The surface this binder covers on its target, a DUF2218 domain-containing protein from Actinomycetes, is mostly helical, with strands and loops contributing a little. It mixes aromatic and other nonpolar side chains with histidines, glutamates and several arginines.

The target sequence: MQTLTGQMATDRPERYAKQLASHWAERGPATEEDGATVLRWEGGQVISMTPQDGTLAVQVSVPEGEDLERFAQVVKVHLERFGQRDELTVVWDE

The starting design, a 64-residue minibinder: GMDPFARTLYEIIMRDPRARRFLRRVLRNRRLVGDPEVRREFWRAFGIFLTREELEEIVEELEQ

Structure prediction before any mutation:
């Protein structure tokens, strides 16, 4: 598994986690795990979103051999679109 | 200006020439945008799940 972690500063982190899970509900149901909303897809992709005070922590994972950067960017642009009115930005950790 | 979401998602997808070819088929027959099997085919081939609205936006961007 290749993994990238980041965050999106917001005063509504639960809202955006639910919105992304709803947006992709047709692909597969979200589960709640240790305070995180988790999407696990048939292809082995995982998106984990943990609301925290003032931020949404985001972790994305793909199997070895798949393009982590592309998957992370797809997740990032969706969250940023949902938070567009507040100009929200996902920043990935180094 | 243009919708930055649609452009950014389009640019991500268009890095794969097979995805470009798939989407040109949709552009030539816009009825395919409404066919849920088309989105499932795209997901199986490229690992990106598009809603119907997203597929429509991307095809419009390709037309530009």
């Amino acid at each position: 598994m290749q993994t990238l972690t980041g965050q999106m500063a917001t005063d509504r982190p639960e809202r955006y986690a639910k919105q992304l899970a709803s947006h992709w509900a047709e692909r597969g149901p979200a589960t709640e795990e240790d305070g995180a909303t988790v999407l696990r897809w048939e292809g082995g992709q995982v998106i984990s979103m943990t609301p925290q005070d003032g931020t949404l922590a985001v972790q994305v994972s793909v199997p070895e051999g798949e393009d982590l950067e592309r998957f992370a960017q797809v997740v990032k642009v969706h969250l940023e679109r949902f938070g567009q009115r507040d100009e929200l930005t996902v920043v990935w950790d180094e | 200006g243009m919708d930055p979401f649609a452009r950014t998602l389009y640019e991500i997808i268009m890095r794969d020439p097979r995805a470009r070819r798939f989407l040109r088929r949709v552009l030539r027959n816009r009825r395919l945008v409404g066919d849920p099997e088309v989105r499932r085919e795209f997901w199986r081939a490229f690992g990106i799940f598009l809603t119907r609205e997203e597929l429509e936006e991307i095809v419009e961007e390709l037309e530009q």

The binder's first helix lies against target Val74, Val77, His78 and Arg81. Its fourth helix and the following loop meet target Trp24, Glu26, Arg27 and Arg70, and its fifth helix reaches target His23 and His78. No experiments stand behind these structures or outcomes; all are predictions. Each mutant is made from, and compared with, the parent sequence, meaning the best design so far.

## Mutant 1: position 5

Binder Phe5, in the first helix, rests against target Val77, His78 and Arg81. Can I order phenylalanine 5 to histidine without worrying about losing binding?

No, predicted binding drops sharply. The mutant cannot be placed reliably on the target, so its contacts are unknown. Histidine keeps a ring but is more polar, which may suit the patch around target Val77 poorly.

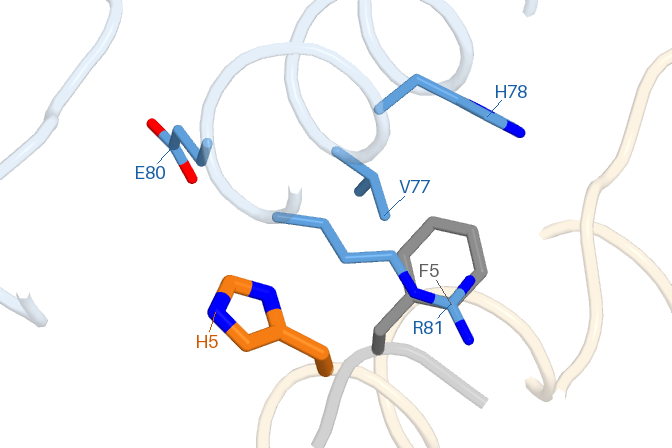
Phenylalanine 5 to histidine, with the old side chain gray, the new one orange, and target Val77, His78, Glu80 and Arg81 blue. The close-ups each come from a single predicted structure, whose polar contacts are dashed; the text counts only contacts that most of the models share.

## Mutant 2: positions 5 and 8

Binder Thr8 sits one turn beyond Phe5, and both touch target Val77. Is this binder improved by phenylalanine 5 to leucine together with threonine 8 to leucine?

It appears not; computed binding worsens, and no trustworthy arrangement of the complex emerges. Both new side chains are nonpolar, so greasiness alone seems insufficient here. Either substitution could be responsible.

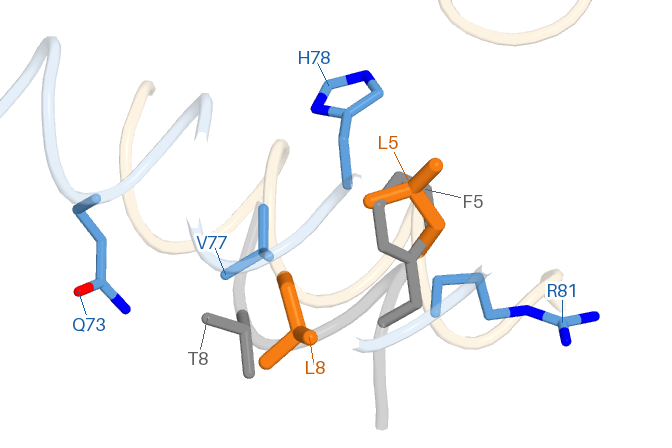
Phenylalanine 5 to leucine and threonine 8 to leucine, with target Gln73, Val77, His78 and Arg81.

## Mutant 3: position 39

From the fourth helix, binder Arg39 forms a salt bridge with target Glu26. What is the verdict on arginine 39 to histidine?

Detrimental, by prediction. The salt bridge disappears, and the histidine only grazes target Arg27. Shorter than arginine and mostly uncharged, it probably lacks both the reach and the charge to pair with the glutamate.

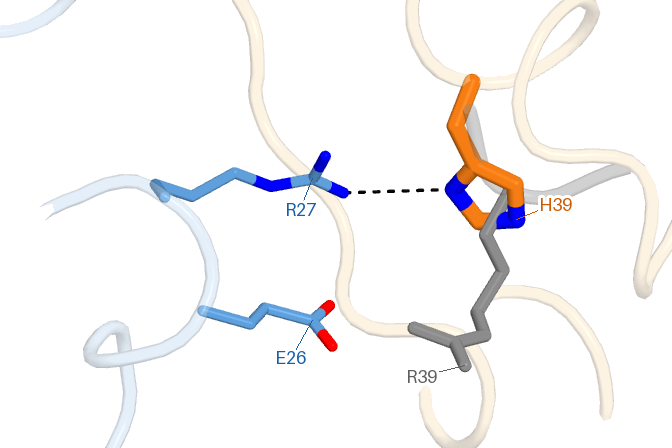
Arginine 39 to histidine, beside target Glu26 and Arg27.

## Mutant 4: position 5

Weaker or stronger: the binder with phenylalanine 5 to asparagine, which replaces the ring lying on target Val77, His78 and Arg81?

Much weaker, as modelled, and with no dependable placement on the target. As with histidine, a polar group may be giving up water here without finding a hydrogen-bond partner in return.

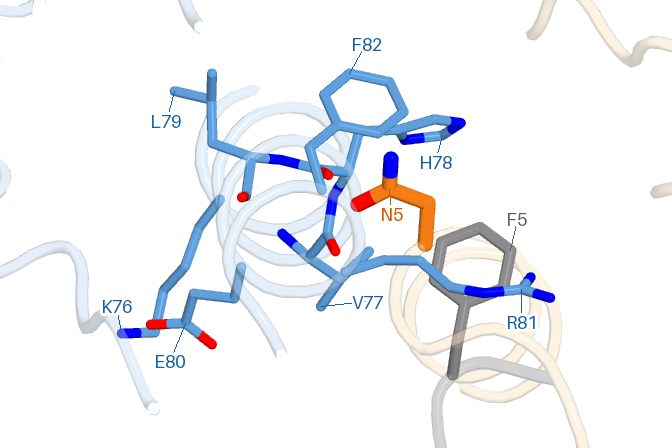
Phenylalanine 5 to asparagine, overlaid on the parent's pose, among target residues including Val77, His78 and Arg81.

## Mutant 5: position 40

Binder Arg40, in the fourth helix, has no lasting contact with the target. Can I order arginine 40 to glutamate without putting binding at risk?

Yes, binding is expected to improve. The glutamate forms a salt bridge with target Arg27, so reversing the charge seems to recruit an idle position. It also lies near the similarly charged target Glu42, apparently a tolerable cost. This mutant becomes the parent sequence.

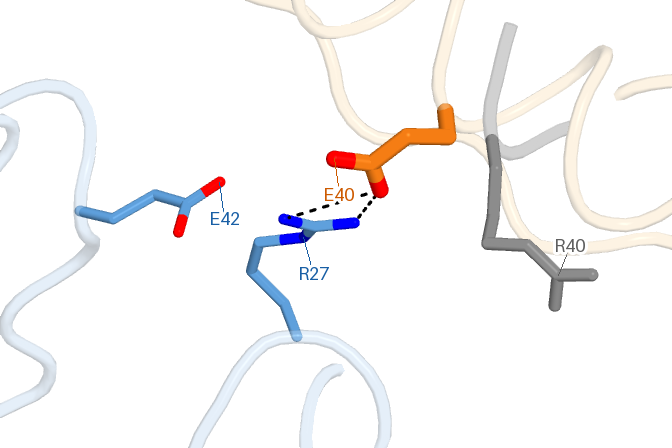
Arginine 40 to glutamate, with target Arg27 and Glu42.

## Mutant 6: position 49

Binder Phe49, in the loop after the fourth helix, leans on target Trp24, Glu26 and Arg27 and makes a backbone hydrogen bond to that tryptophan. Is this binder improved by phenylalanine 49 to glutamate?

It appears not; predicted binding is far worse, and the binding arrangement is uncertain. Although target Arg27 offers an opposite charge, pressing a carboxylate against an aromatic surface is probably too costly.

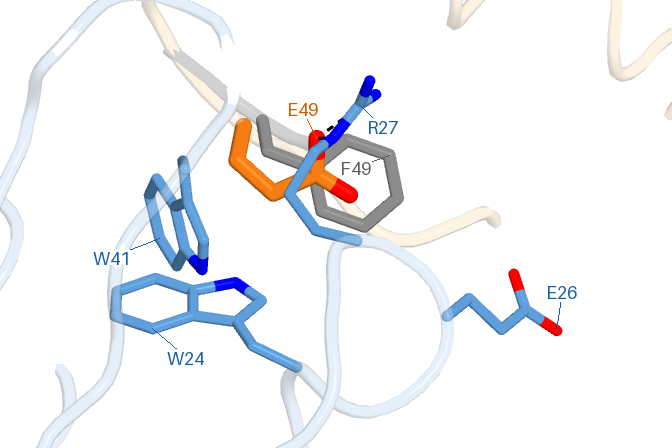
Phenylalanine 49 to glutamate, with target Trp24, Glu26, Arg27 and Trp41.

## Mutant 7: position 40

Binder Glu40 pairs with target Arg27 while sitting close to target Glu42. What is the verdict on glutamate 40 to tryptophan?

Detrimental, in the calculations. The tryptophan lies against target Arg27, but the salt bridge is gone, as is another between binder Arg44 and target Glu42. Contact from a large ring apparently does not repay the lost charge pairing, and Glu40 stays.

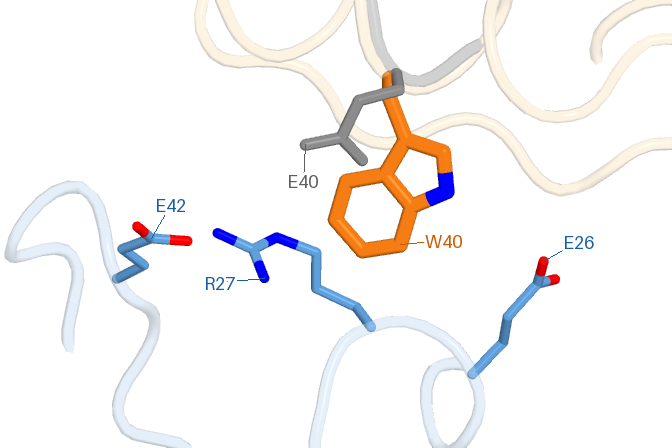
Glutamate 40 to tryptophan, near target Glu26, Arg27 and Glu42.

## Mutant 8: positions 39 and 40

Binder Arg39 and Glu40 form neighboring salt bridges with target Glu26 and Arg27. Weaker or stronger: the binder with arginine 39 to histidine and glutamate 40 to tryptophan?

Far weaker, by prediction, with no credible bound structure. Each substitution is unfavorable alone, and removing both charge pairs plausibly leaves the fourth helix poorly anchored.

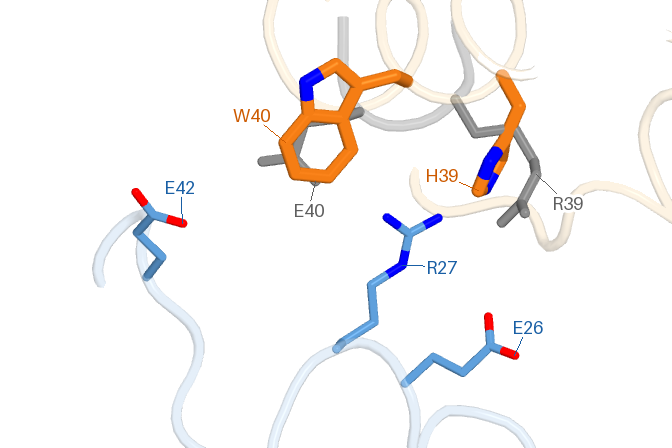
Arginine 39 to histidine and glutamate 40 to tryptophan, with target Glu26, Arg27 and Glu42.

## Mutant 9: position 49

Can I safely order phenylalanine 49 to arginine, exchanging the loop ring that touches target Trp24, Glu26 and Arg27?

No, computed binding falls steeply, and the mutant's position on the target is unresolved. Arginine could pair with target Glu26, but it could also repel target Arg27. Since both charges fare badly here, the site seems to prefer a nonpolar occupant.

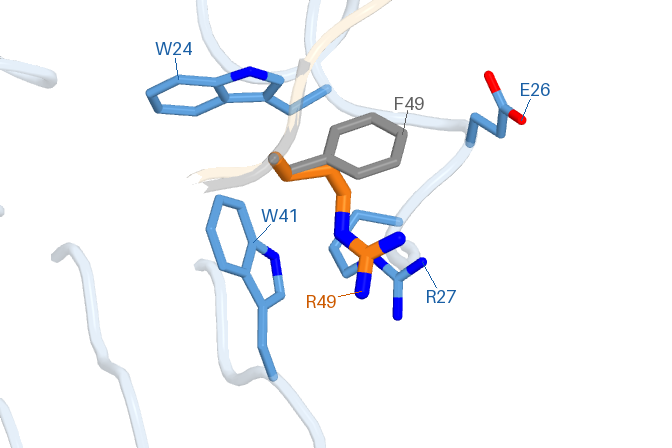
Phenylalanine 49 to arginine, overlaid on the parent's pose, with target Trp24, Glu26, Arg27 and Trp41.

## Mutant 10: positions 9 and 39

In the parent sequence, Leu9 of the first helix lightly brushes target Val74 and His78, while binder Arg39 pairs with target Glu26. Is this binder improved by leucine 9 to valine plus arginine 39 to phenylalanine?

It appears not; modelled binding worsens. The valine just reaches target Val77, the phenylalanine finds no steady partner, and the binder shifts. Binder Trp43 gains contact with target Trp24, and binder Phe49 with target Trp41 and Gln45. However, binder Ile12, Arg44 and Ile48 lose target Val77, Glu42 and Val74, respectively. The lost salt bridges may outweigh the new packing, though the two substitutions cannot be judged separately.

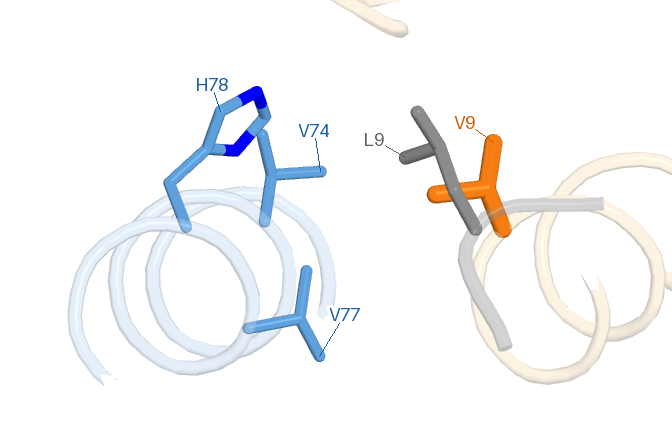
Leucine 9 to valine, with target Val74, Val77 and His78.

## Mutant 11: positions 5 and 49

Binder Phe5 covers target Val77, His78 and Arg81, and binder Phe49 meets target Trp24, Glu26 and Arg27. What is the verdict on phenylalanine 5 to alanine with phenylalanine 49 to proline?

Beneficial, as predicted binding improves, and both enter the parent sequence. The alanine still touches target His78 and Arg81. The proline keeps the backbone hydrogen bond to target Trp24 and nestles among target Trp24, Arg27, Trp41 and Val74. Binder Asp3 now rests on target Arg81, and binder Trp43 on target Phe71. In exchange, binder Ile12 leaves target Val77, and binder Asp16 and Arg44 lose their salt bridges to target Arg70 and Glu42.

Smaller nonpolar side chains may let the binder settle closer, and proline may stiffen the loop. Neither substitution is tested alone, so the credit belongs to the pair.

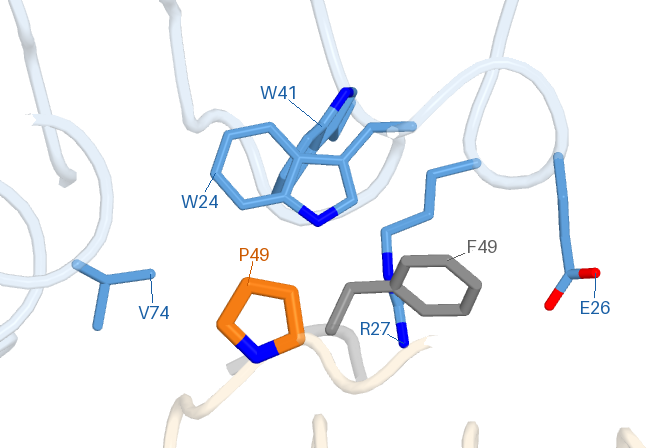
Phenylalanine 49 to proline, with target Trp24, Glu26, Arg27, Trp41 and Val74.

## Mutant 12: position 12

Binder Ile12, in the first helix, now only skims target Arg70 and Gln73. Weaker or stronger: the binder with isoleucine 12 to tyrosine?

Much weaker, according to the prediction. The tyrosine makes fuller contact with both residues, and binder Ile48 gains target Val74, but binder Asp3 and Ala5 lose their packing against target Arg81 and His78, respectively. The bulky ring may lever the start of the helix away, though the contacts hardly explain so large a drop.

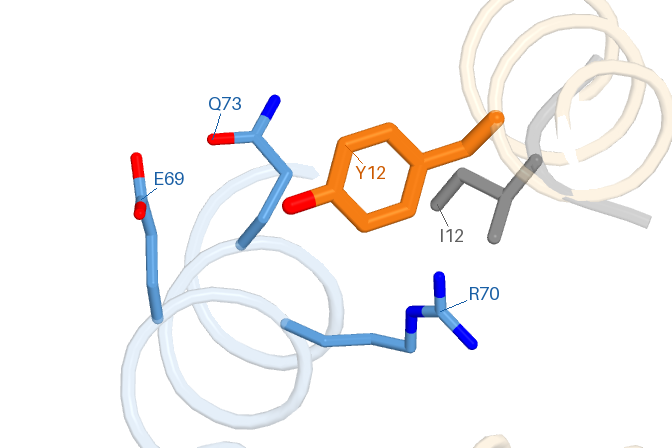
Isoleucine 12 to tyrosine, with target Glu69, Arg70 and Gln73.

## Mutant 13: position 48

Binder Ile48 lies in the loop, against target Arg70. Can I order isoleucine 48 to threonine without worrying about losing binding?

No, a large loss is expected, and the complex cannot be modelled with confidence. Threonine keeps the branched shape but is smaller and more polar, so it may cover the hydrocarbon stem of the target arginine less well.

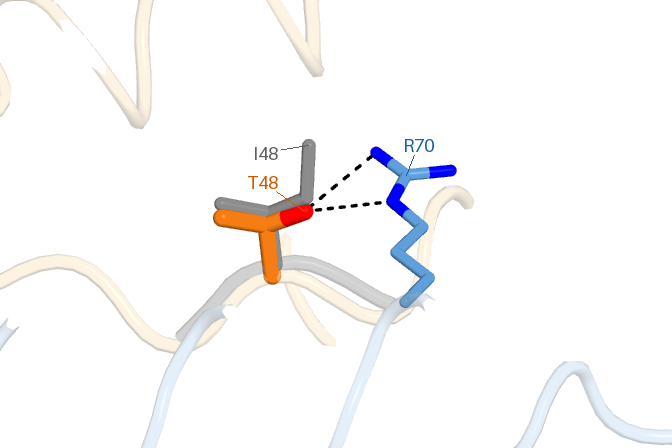
Isoleucine 48 to threonine, beside target Arg70.

## Mutant 14: position 3

Just before the first helix, binder Asp3 rests on target Arg81 and forms a salt bridge with it. Is this binder improved by aspartate 3 to lysine?

It appears not; computed binding worsens greatly, leaving no reliable picture of the contacts. The likely cause is that an attraction to the target arginine becomes a repulsion.

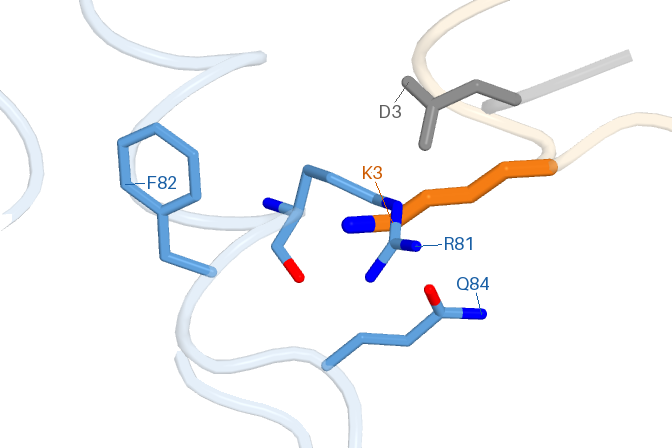
Aspartate 3 to lysine, overlaid on the parent's pose, with target Arg81, Phe82 and Gln84.

## Mutant 15: position 54

Binder Glu54, in the fifth helix, hydrogen-bonds to target His23 and His78. What is the verdict on glutamate 54 to glutamine?

Strongly detrimental, as modelled. The glutamine retains only the bond to target His78. Binder Ala5 also loses touch with that histidine, and binder Pro49 loses its backbone hydrogen bond to target Trp24. A carboxylate accepts hydrogen bonds through both oxygens, and the neutral amide, despite its similar size, seems unable to bridge the histidines in the same way.

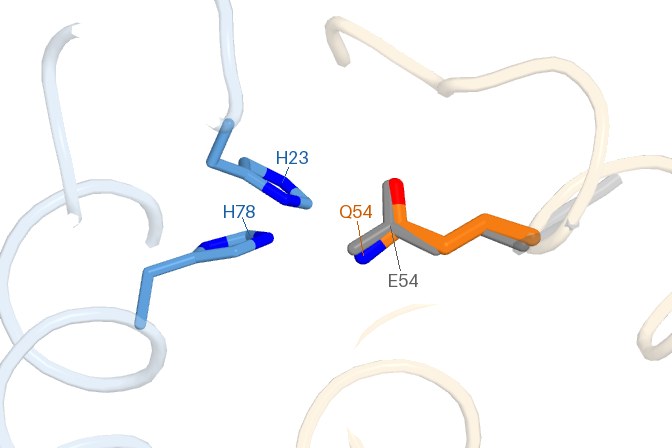
Glutamate 54 to glutamine, with target His23 and His78.

## Mutant 16: positions 39 and 51

Binder Arg39 pairs with target Glu26, and binder Thr51, in the loop, touches target His23. Weaker or stronger: the binder with arginine 39 to lysine and threonine 51 to leucine?

Far weaker, by prediction, and without a convincing placement. Lysine keeps the charge but lacks arginine's broad hydrogen-bonding head, while leucine may crowd the target histidine. Either or both could be to blame.

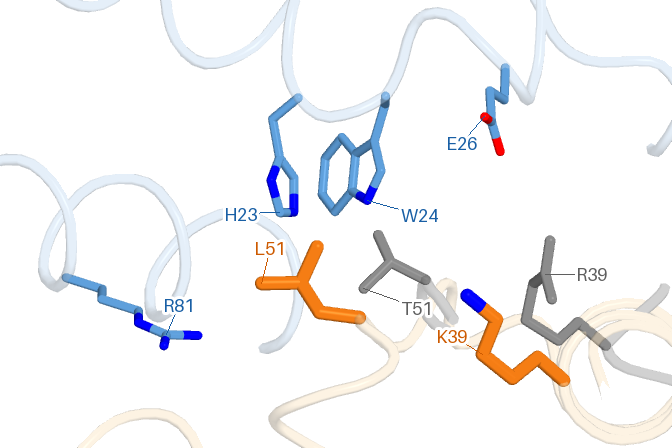
Arginine 39 to lysine and threonine 51 to leucine, with target His23, Trp24, Glu26 and Arg81.

## Mutant 17: positions 49 and 51

Binder Pro49 sits among target Trp24, Arg27, Trp41 and Val74, with binder Thr51 on target His23. Can I order proline 49 to tyrosine with threonine 51 to glutamine and keep binding?

No, binding is predicted to drop heavily, and the new contacts cannot be trusted. Two larger side chains, along with the loss of proline's backbone constraint, may spoil the loop's fit, but their individual effects are unknown.

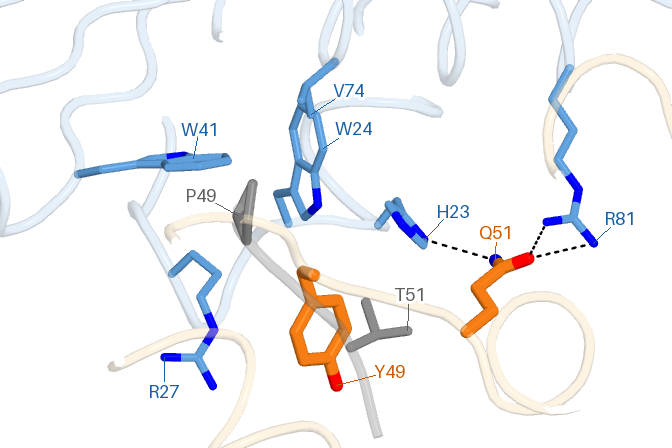
Proline 49 to tyrosine and threonine 51 to glutamine, among target residues including His23, Trp24, Arg27 and Trp41.

## Mutant 18: position 43

Binder Trp43, in the fourth helix, presses on target Arg27, Trp41, Gln45 and Phe71. Is this binder improved by tryptophan 43 to leucine?

It appears so; computed binding improves, and the substitution is kept. The leucine holds the same partners except target Phe71, which binder Pro49 now reaches. Binder Asp16 also regains its salt bridge with target Arg70. A more compact nonpolar side chain may give the neighboring loop room to settle.

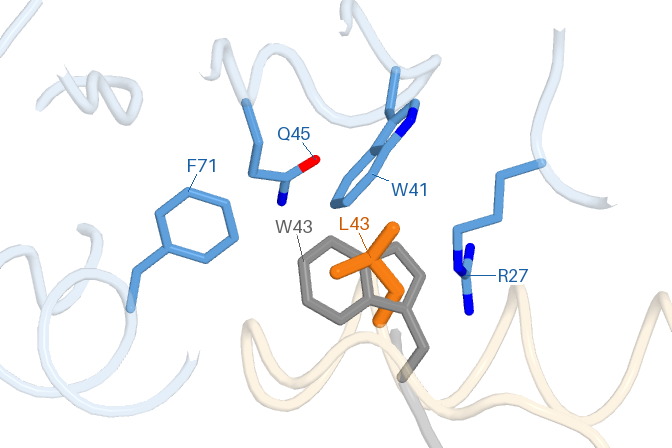
Tryptophan 43 to leucine, with target Arg27, Trp41, Gln45 and Phe71.

## What does this target want from a binder?

The best design is mutant 18, predicted to bind far better than the start and with a confidently modelled interface. It carries phenylalanine 5 to alanine, arginine 40 to glutamate, tryptophan 43 to leucine and phenylalanine 49 to proline.

Its sequence: GMDPAARTLYEIIMRDPRARRFLRRVLRNRRLVGDPEVREEFLRAFGIPLTREELEEIVEELEQ

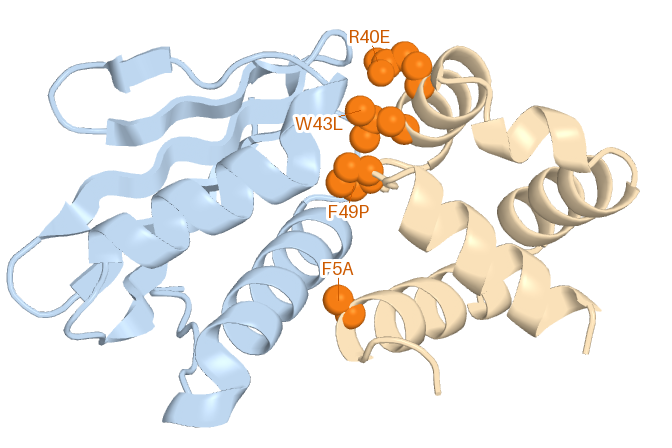
The final complex, with the target pale blue, the binder pale orange, and side chains that differ from the start as orange spheres.

The predictions favor compact nonpolar side chains against the target's aromatic patch of Trp24, Trp41 and Phe71, supplied by binder Leu43 and Pro49. Proline is favored together with alanine at binder position 5, while binder Thr8, Leu9 and Ile12 line the target helix. The binder's loop keeps Ile48 on target Arg70 and Thr51 on target His23, and backbone hydrogen bonds tie binder Phe46, Pro49 and Leu50 to target Arg70, Trp24 and Arg27.

Around this packing, they favor matched charges: binder Asp3, Asp16 and Glu40 opposite target Arg81, Arg70 and Arg27, binder Arg39 opposite target Glu26, and binder Glu54 bridging target His23 and His78.

On the binder, the predictions argue against polar replacements at positions 5 and 48, either charge at 49, bulky rings at 12 and 40, and giving up the charges at 3, 39 or 54. Fuller contact at one residue is not enough if the rest of the interface loosens.